# Tuning a nanobody against a VapC toxin

The target is a bacterial VapC family toxin from a type II toxin-antitoxin system.

Target sequence: MSNELLVDTNILVYAIDEDSQFYATSRSVLQKKDKTLFTTSKNITEFLTVMTRSSGYGLSTETALNLLQKLIQQLEIIYPTPDSLATFLELVASYQPSGLKLHDFEIISIALANGICDIATFNQKDFQTITEITLFEL

Starting nanobody: QVQLVESGGGLVQPGGRLRLSCAASGFSGDIIARQWYRQSPGTERELVAAIYRIGGLTDYGDSVKGRFTISRDNAKTTVYLEMNSLKPEDTATYYCSAGVIYEEYWGRGTQVTVSS

In silico complex, binder last:
Amino acid sequence: MSNELLVDTNILVYAIDEDSQFYATSRSVLQKKDKTLFTTSKNITEFLTVMTRSSGYGLSTETALNLLQKLIQQLEIIYPTPDSLATFLELVASYQPSGLKLHDFEIISIALANGICDIATFNQKDFQTITEITLFEL
Amino acid sequence: QVQLVESGGGLVQPGGRLRLSCAASGFSGDIIARQWYRQSPGTERELVAAIYRIGGLTDYGDSVKGRFTISRDNAKTTVYLEMNSLKPEDTATYYCSAGVIYEEYWGRGTQVTVSS
């Protein structure tokens, strides 16, 4: 349980960007040998979106998929389930997020439904008030 | 708070040159793309130039290739658009944008008018 870590999209993105001020930290998270690393299928979609978006990295789909394949070799991928949807709706009722913040709660719900409550993310502000999770120290 | 501020627009004769600047402030994450767009009345906004974090890759709209150059300063907080051999067709409001992981931000725009 405490050795299971969900890796958020921003960690994945910065881990392929050697020029990022967050590169070294992101690589360090992905190289943790004492952790079993997870990400969600939703994080995969977000990663590919940032890689290919014209206001993002502007990469071809082929290049983006190649980068993704290198990253997911170190990760276990978890998926939405009926249980995660129930968790999601309960969290939404409790915290009342709006707009794009709902995507964060979807990711958290998938993690919690798989028994994972330790989250690695640079998005500390949006996650810090959620009592069901623990923010991994970056 | 996040701000993008364009400057350097104005009136110039055909064949002239201008340099636009876009200063970024208030961003907590990395800016992964900086772009210039333009829009004339009655048209869709069109890409003029883009510069990306990875490798400093650049992209240009077909109508400006060879005449315009996008660049950024060493601190990467300001991007520039060098516009040479200006034509009346380049008359437009020029907007800068900045892409981050989850969002895209826009400046208010600066007017460029190319007229004799």

The target's site combines a helical patch around N10, V13 and Y14 with loops spanning D17 to F22 and R53 to L59. All structures and binding effects here are computed, not measured, and may be mistaken. Numbering is sequential along each chain. Each design mutates the best design so far, and residues belong to the nanobody unless marked as the target's.

## 1. I32N and I54E

I32 in CDR1 rests against target G56 and Y57, and I54 in CDR2 also touches that tyrosine. Is there a binding penalty from I32N with I54E?

Prediction: Yes, a large one, with no reliable bound pose. Either polar replacement may deprive the target's aromatic ring of a greasy partner.

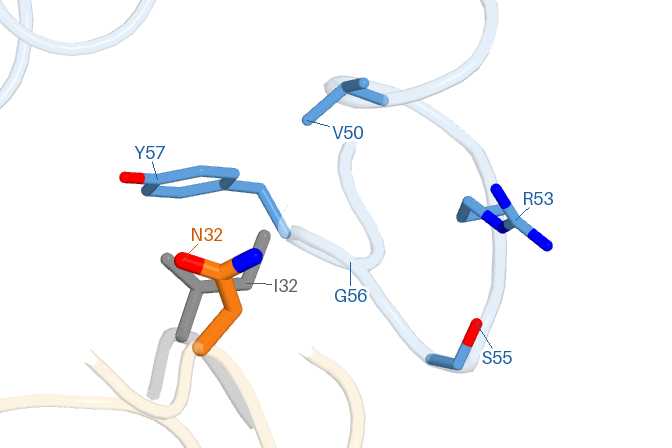
I32N near target G56 and Y57, with the old side chain gray, the new one orange and target residues blue. Each close-up shows one of several predicted models, with close polar atoms joined by dashes; the description keeps to bonds found in a majority of the models.

## 2. G29F and Y102L

G29 in CDR1 grazes target Y14 and F22, while Y102 in CDR3 hydrogen-bonds to target N10. Do G29F and Y102L tighten or loosen binding?

Prediction: They loosen it greatly, leaving no convincing complex. Leucine lacks tyrosine's hydroxyl, and phenylalanine may not fit where glycine does.

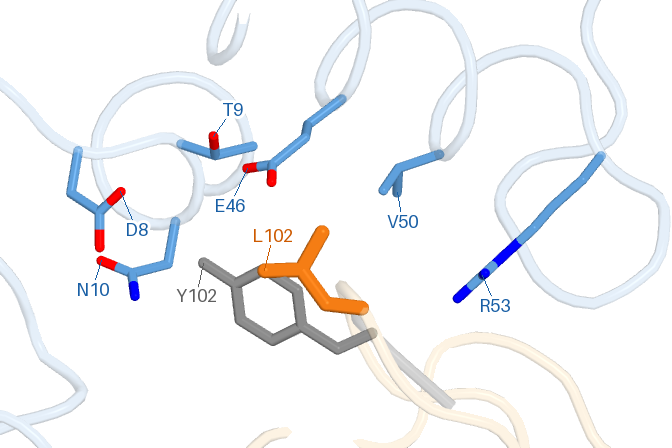
Y102L beside target D8, T9 and N10.

## 3. S28F, A33L and Y52K

In CDR1, S28 brushes target F22 and A33 touches target S55. Y52 in CDR2 hydrogen-bonds to the target's S54 backbone and lies along its G56 to G58. Would skipping S28F, A33L and Y52K mean missing a better binder?

Prediction: No, binding declines sharply and the pose is uncertain. Crowding at 33 is one possible cause among these mutations.

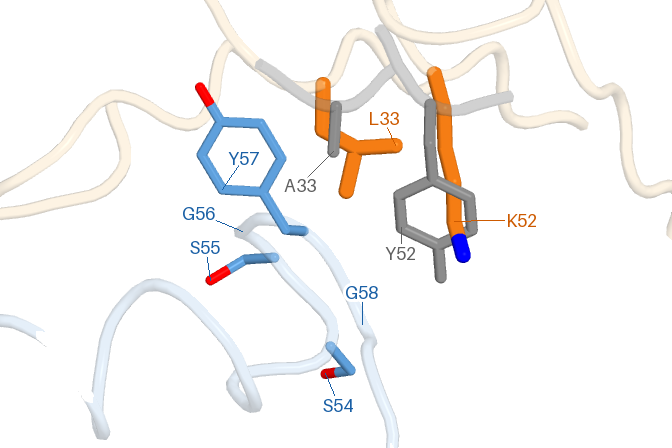
Y52K and A33L along target S54 to G58.

## 4. Y52F and I54V

Y52 bonds to the target's S54 backbone, and I54 leans on target Y57. Do Y52F and I54V cost any binding?

Prediction: Yes, they do. F52 still touches target Y57 and G58 but loses the hydrogen bond and the target G56 contact, while V54 meets target D17 and Y57. The missing hydroxyl is a plausible cause, though not tested alone.

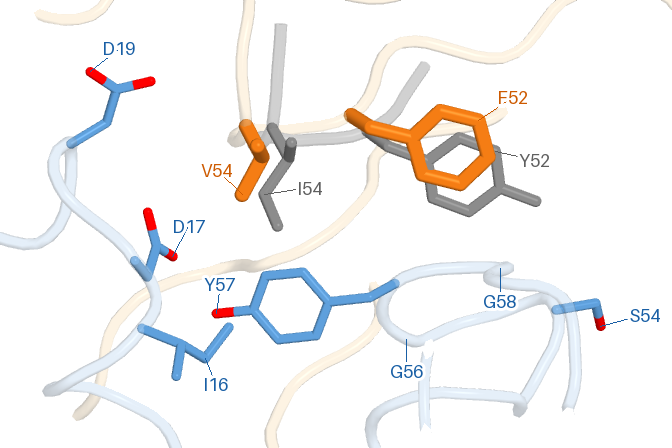
Y52F and I54V near target D17, S54 and Y57.

## 5. D30E and I54L

D30 in CDR1 sits against target Y14, S20 and F22 and hydrogen-bonds to target S20 and Q21. I54 touches target Y57. With D30E and I54L, is binding tighter or looser?

Prediction: Much tighter, and both mutations carry forward. E30 keeps those bonds and adds packing on target Q21, while L54 spans target D17, D19 and Y57. G55's backbone now bonds to target D19, and R53 trades its bond to that residue's backbone for one to target Y57. Better reach may explain the gain, but neither mutation can claim it alone.

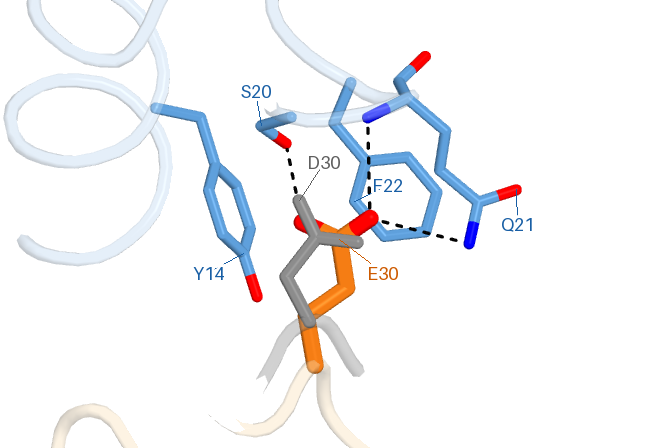
D30E beside target Y14, S20, Q21 and F22.

## 6. E30S and Y102K

E30 bonds to target S20 and Q21. Y102 touches target T9 and bonds to target N10. Would dropping E30S with Y102K overlook an improvement?

Prediction: No, binding falls steeply, and no dependable pose emerges. Serine may be too short, and lysine may be a poor substitute for the ring.

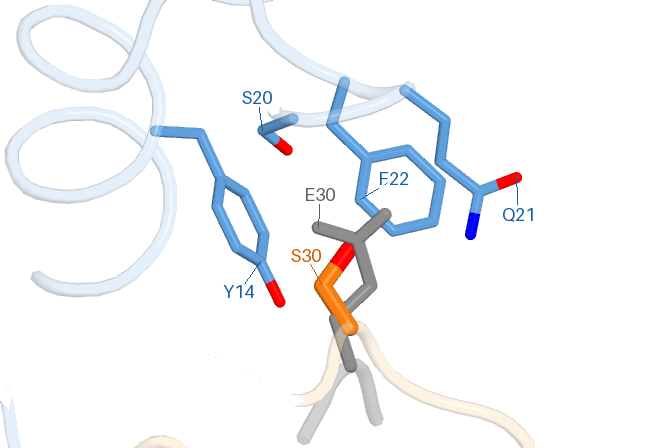
E30S facing target Y14, S20, Q21 and F22.

## 7. Y52R, L57R and I101V

Y52 bonds to the target's S54 backbone, and L57 in CDR2 has no lasting contact. I101 in CDR3 covers target N10, V13 and Y14. Is there a penalty for Y52R, L57R and I101V?

Prediction: None; they bring a gain and all carry forward. R52 bonds to the backbone at target S54 and G56, R57 bonds to it at target Y57, and V101 keeps the helical contacts. Long hydrogen-bond donors seem to suit this loop's exposed backbone, although the credit cannot be divided.

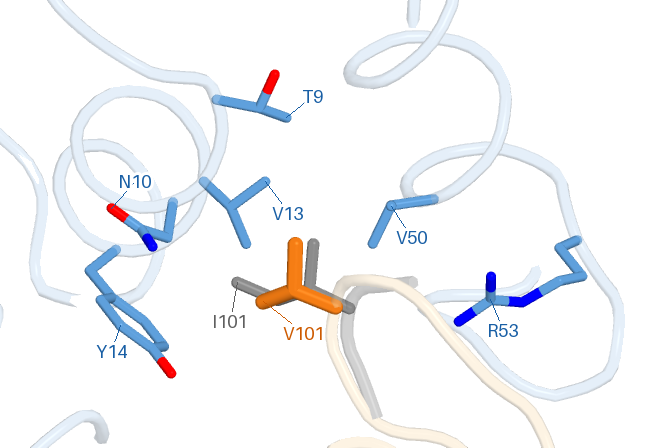
I101V against target N10, V13 and Y14.

## 8. R53L

R53 in CDR2 forms a salt bridge with target D17 and touches target D19. Does R53L strengthen or weaken binding?

Prediction: It strengthens it, by the look of it, and carries forward. L53 lies across target D17, D19 and S20, though E30 loses some contact with target Q21. An exposed salt bridge competes with water, so close packing may be worth more here.

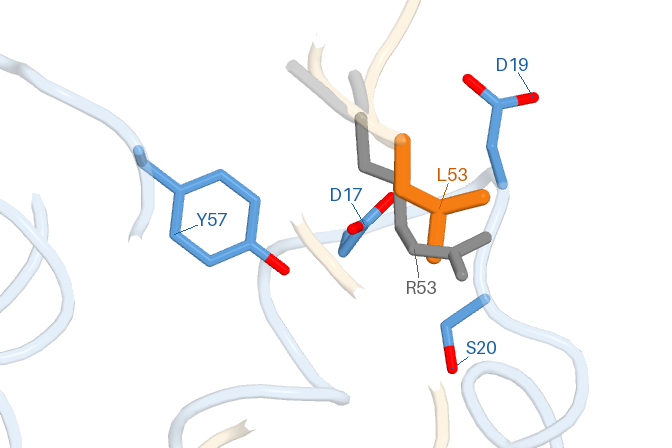
R53L near target D17, D19 and S20.

## 9. A33Y

A33 nestles against target S55 and G56. Would leaving out A33Y forfeit a better binder?

Prediction: No, binding is far weaker. Y33 gains a hydrogen bond to the target's S55 backbone, but I32 loses touch with target G56, and Q35 and framework Y37 lose bonds to target S54. The bulky ring probably disturbs the loop's seating, consistent with the design containing A33L.

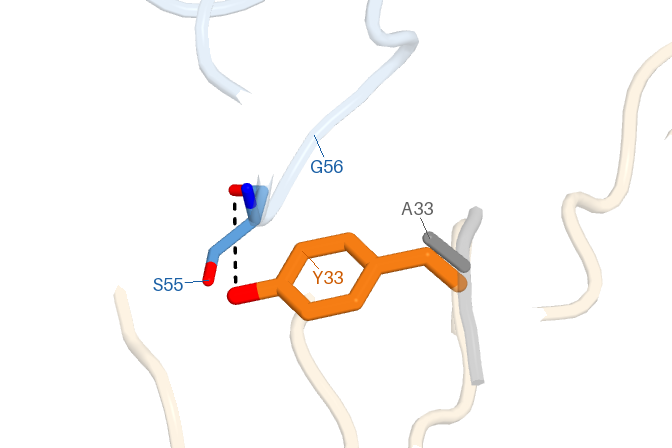
A33Y beside target S55 and G56.

## 10. R52Y, L54I and E104L

R52 bonds to the backbone at target S54 and G56, L54 touches target D17 and Y57, and E104 in CDR3 hydrogen-bonds to target S55. Do R52Y, L54I and E104L carry a binding cost?

Prediction: Yes, a heavy one. I54 keeps the same partners, but Y52 lacks the bond to target G56, L104 merely touches target S55, and Q35 loses a bond to target S54. This thinner polar network may be responsible.

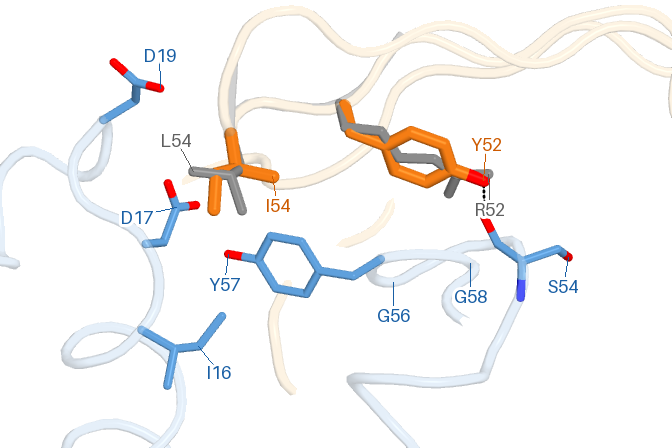
R52Y and L54I near target D17, S54, G56 and Y57.

## 11. V100L

V100 in CDR3 hydrogen-bonds through its backbone to target R53. Is binding tightened or loosened by V100L?

Prediction: Seemingly neither, so valine stays. The bond persists, though E30 loses contact with target Y14. The side chain probably matters little because the backbone does the work.

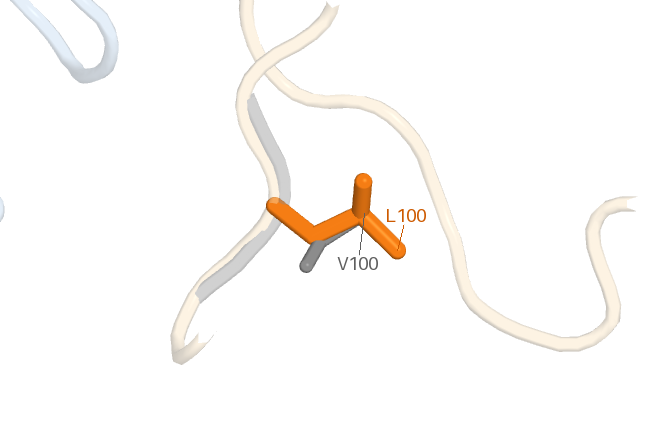
V100L, with no target residue close enough to be drawn.

## 12. R52T

R52 touches target Y57 and bonds to the backbone at target S54 and G56. Would passing over R52T mean missing a stronger binder?

Prediction: No, binding declines. T52 keeps only the target Y57 contact, and A33 and Q35 also lose contacts with that loop. Threonine appears too short to reach the target's backbone.

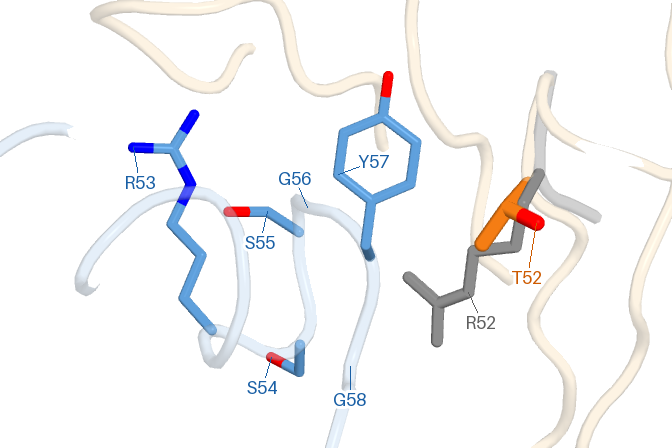
R52T alongside target S54, G56 and Y57.

## 13. E30V, R52Q and Y102T

E30 bonds to target S20 and Q21, R52 to target S54 and G56, and Y102 to target D8 and N10. Any penalty from E30V, R52Q and Y102T?

Prediction: Yes, a severe one, with no trustworthy pose. Shortening side chains across the site probably breaks hydrogen bonds, but their separate effects are unknown.

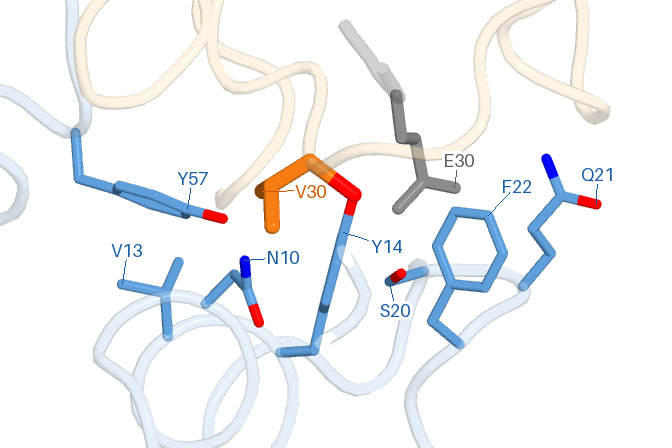
E30V near target Y14, S20, Q21 and F22.

## 14. R57W and G99K

R57 bonds to the target's Y57 backbone, while G99 in CDR3 only skims target S55. Do R57W and G99K tighten or loosen binding?

Prediction: They loosen it markedly, and the pose is unreliable. Tryptophan may not reproduce arginine's bond, or lysine may crowd the space beside the loop.

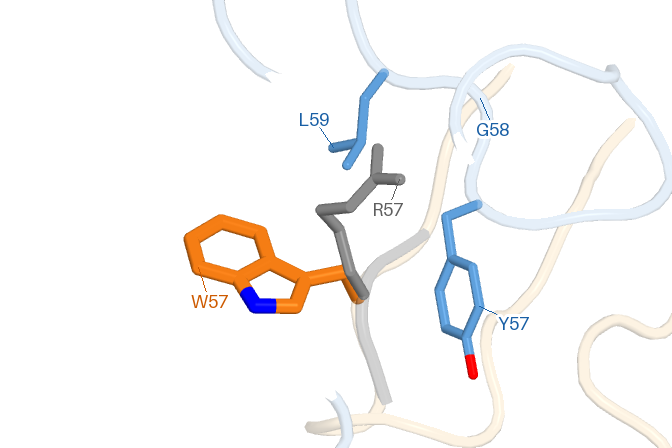
R57W, laid onto the earlier design's pose, near target Y57, G58 and L59.

## 15. L53D and E103L

L53 covers target D17, D19 and S20, while E103 in CDR3 lightly brushes target R53 and L100. Would discarding L53D with E103L lose a better binder?

Prediction: No, binding weakens. D53 gains a bond to the target's S20 backbone but brings its negative charge close to target D17. L103 remains peripheral, making repulsion the likelier explanation.

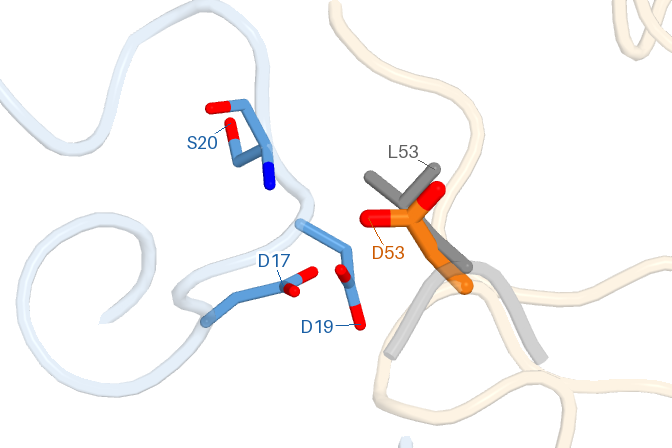
L53D beside target D17, D19 and S20.

## 16. L54T

L54 rests on target D17 and Y57. Does L54T incur a binding penalty?

Prediction: Yes. T54 hydrogen-bonds to target D17 and still touches target Y57, but the new bond apparently cannot replace leucine's larger nonpolar surface.

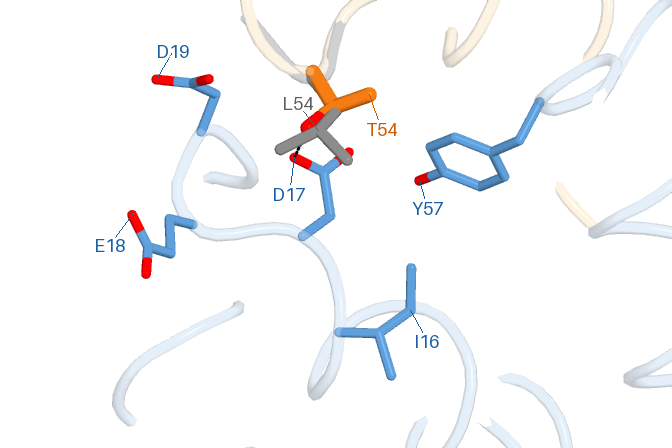
L54T near target D17 and Y57.

## What this target wants

The overall best is design 8, which carries D30E, Y52R, R53L, I54L, L57R and I101V. It has a confidently modelled interface and is predicted to bind far better than the start.

Final sequence: QVQLVESGGGLVQPGGRLRLSCAASGFSGEIIARQWYRQSPGTERELVAAIRLLGGRTDYGDSVKGRFTISRDNAKTTVYLEMNSLKPEDTATYYCSAGVVYEEYWGRGTQVTVSS

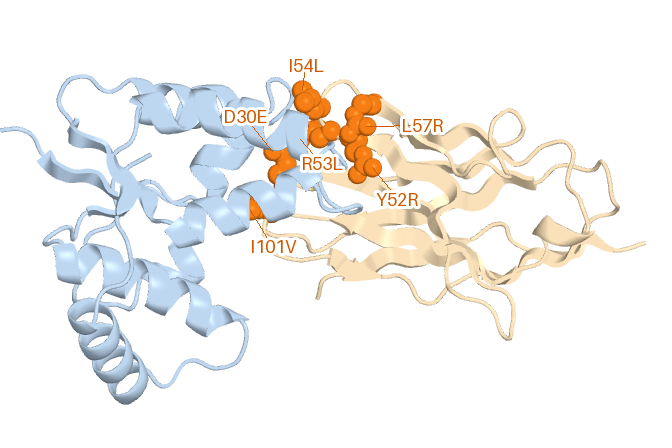
The final complex, with the target pale blue, the nanobody pale orange and side chains that differ from the start as orange spheres.

Along the target's R53 to L59 loop, the predictions favor arginine at nanobody positions 52 and 57 to reach the backbone, nonpolar I32 against target Y57, and small A33. Q35, Y37 and E104 supply hydrogen bonds to the target's serines.

At the target's D17 to F22 loop, they favor glutamate at 30 for hydrogen bonding and leucines at 53 and 54 for packing, despite the acidic surroundings. The helical patch is served by nonpolar V101 and hydrogen-bonding Y102, while position 100 accepts valine or leucine.

The predictions argue most directly against bulk at 33 and threonine at 52 or 54. Less certainly, because other mutations came along, they discourage negative charge at 53 or 54, serine or valine at 30, replacing Y102, and large residues in place of G29 or G99.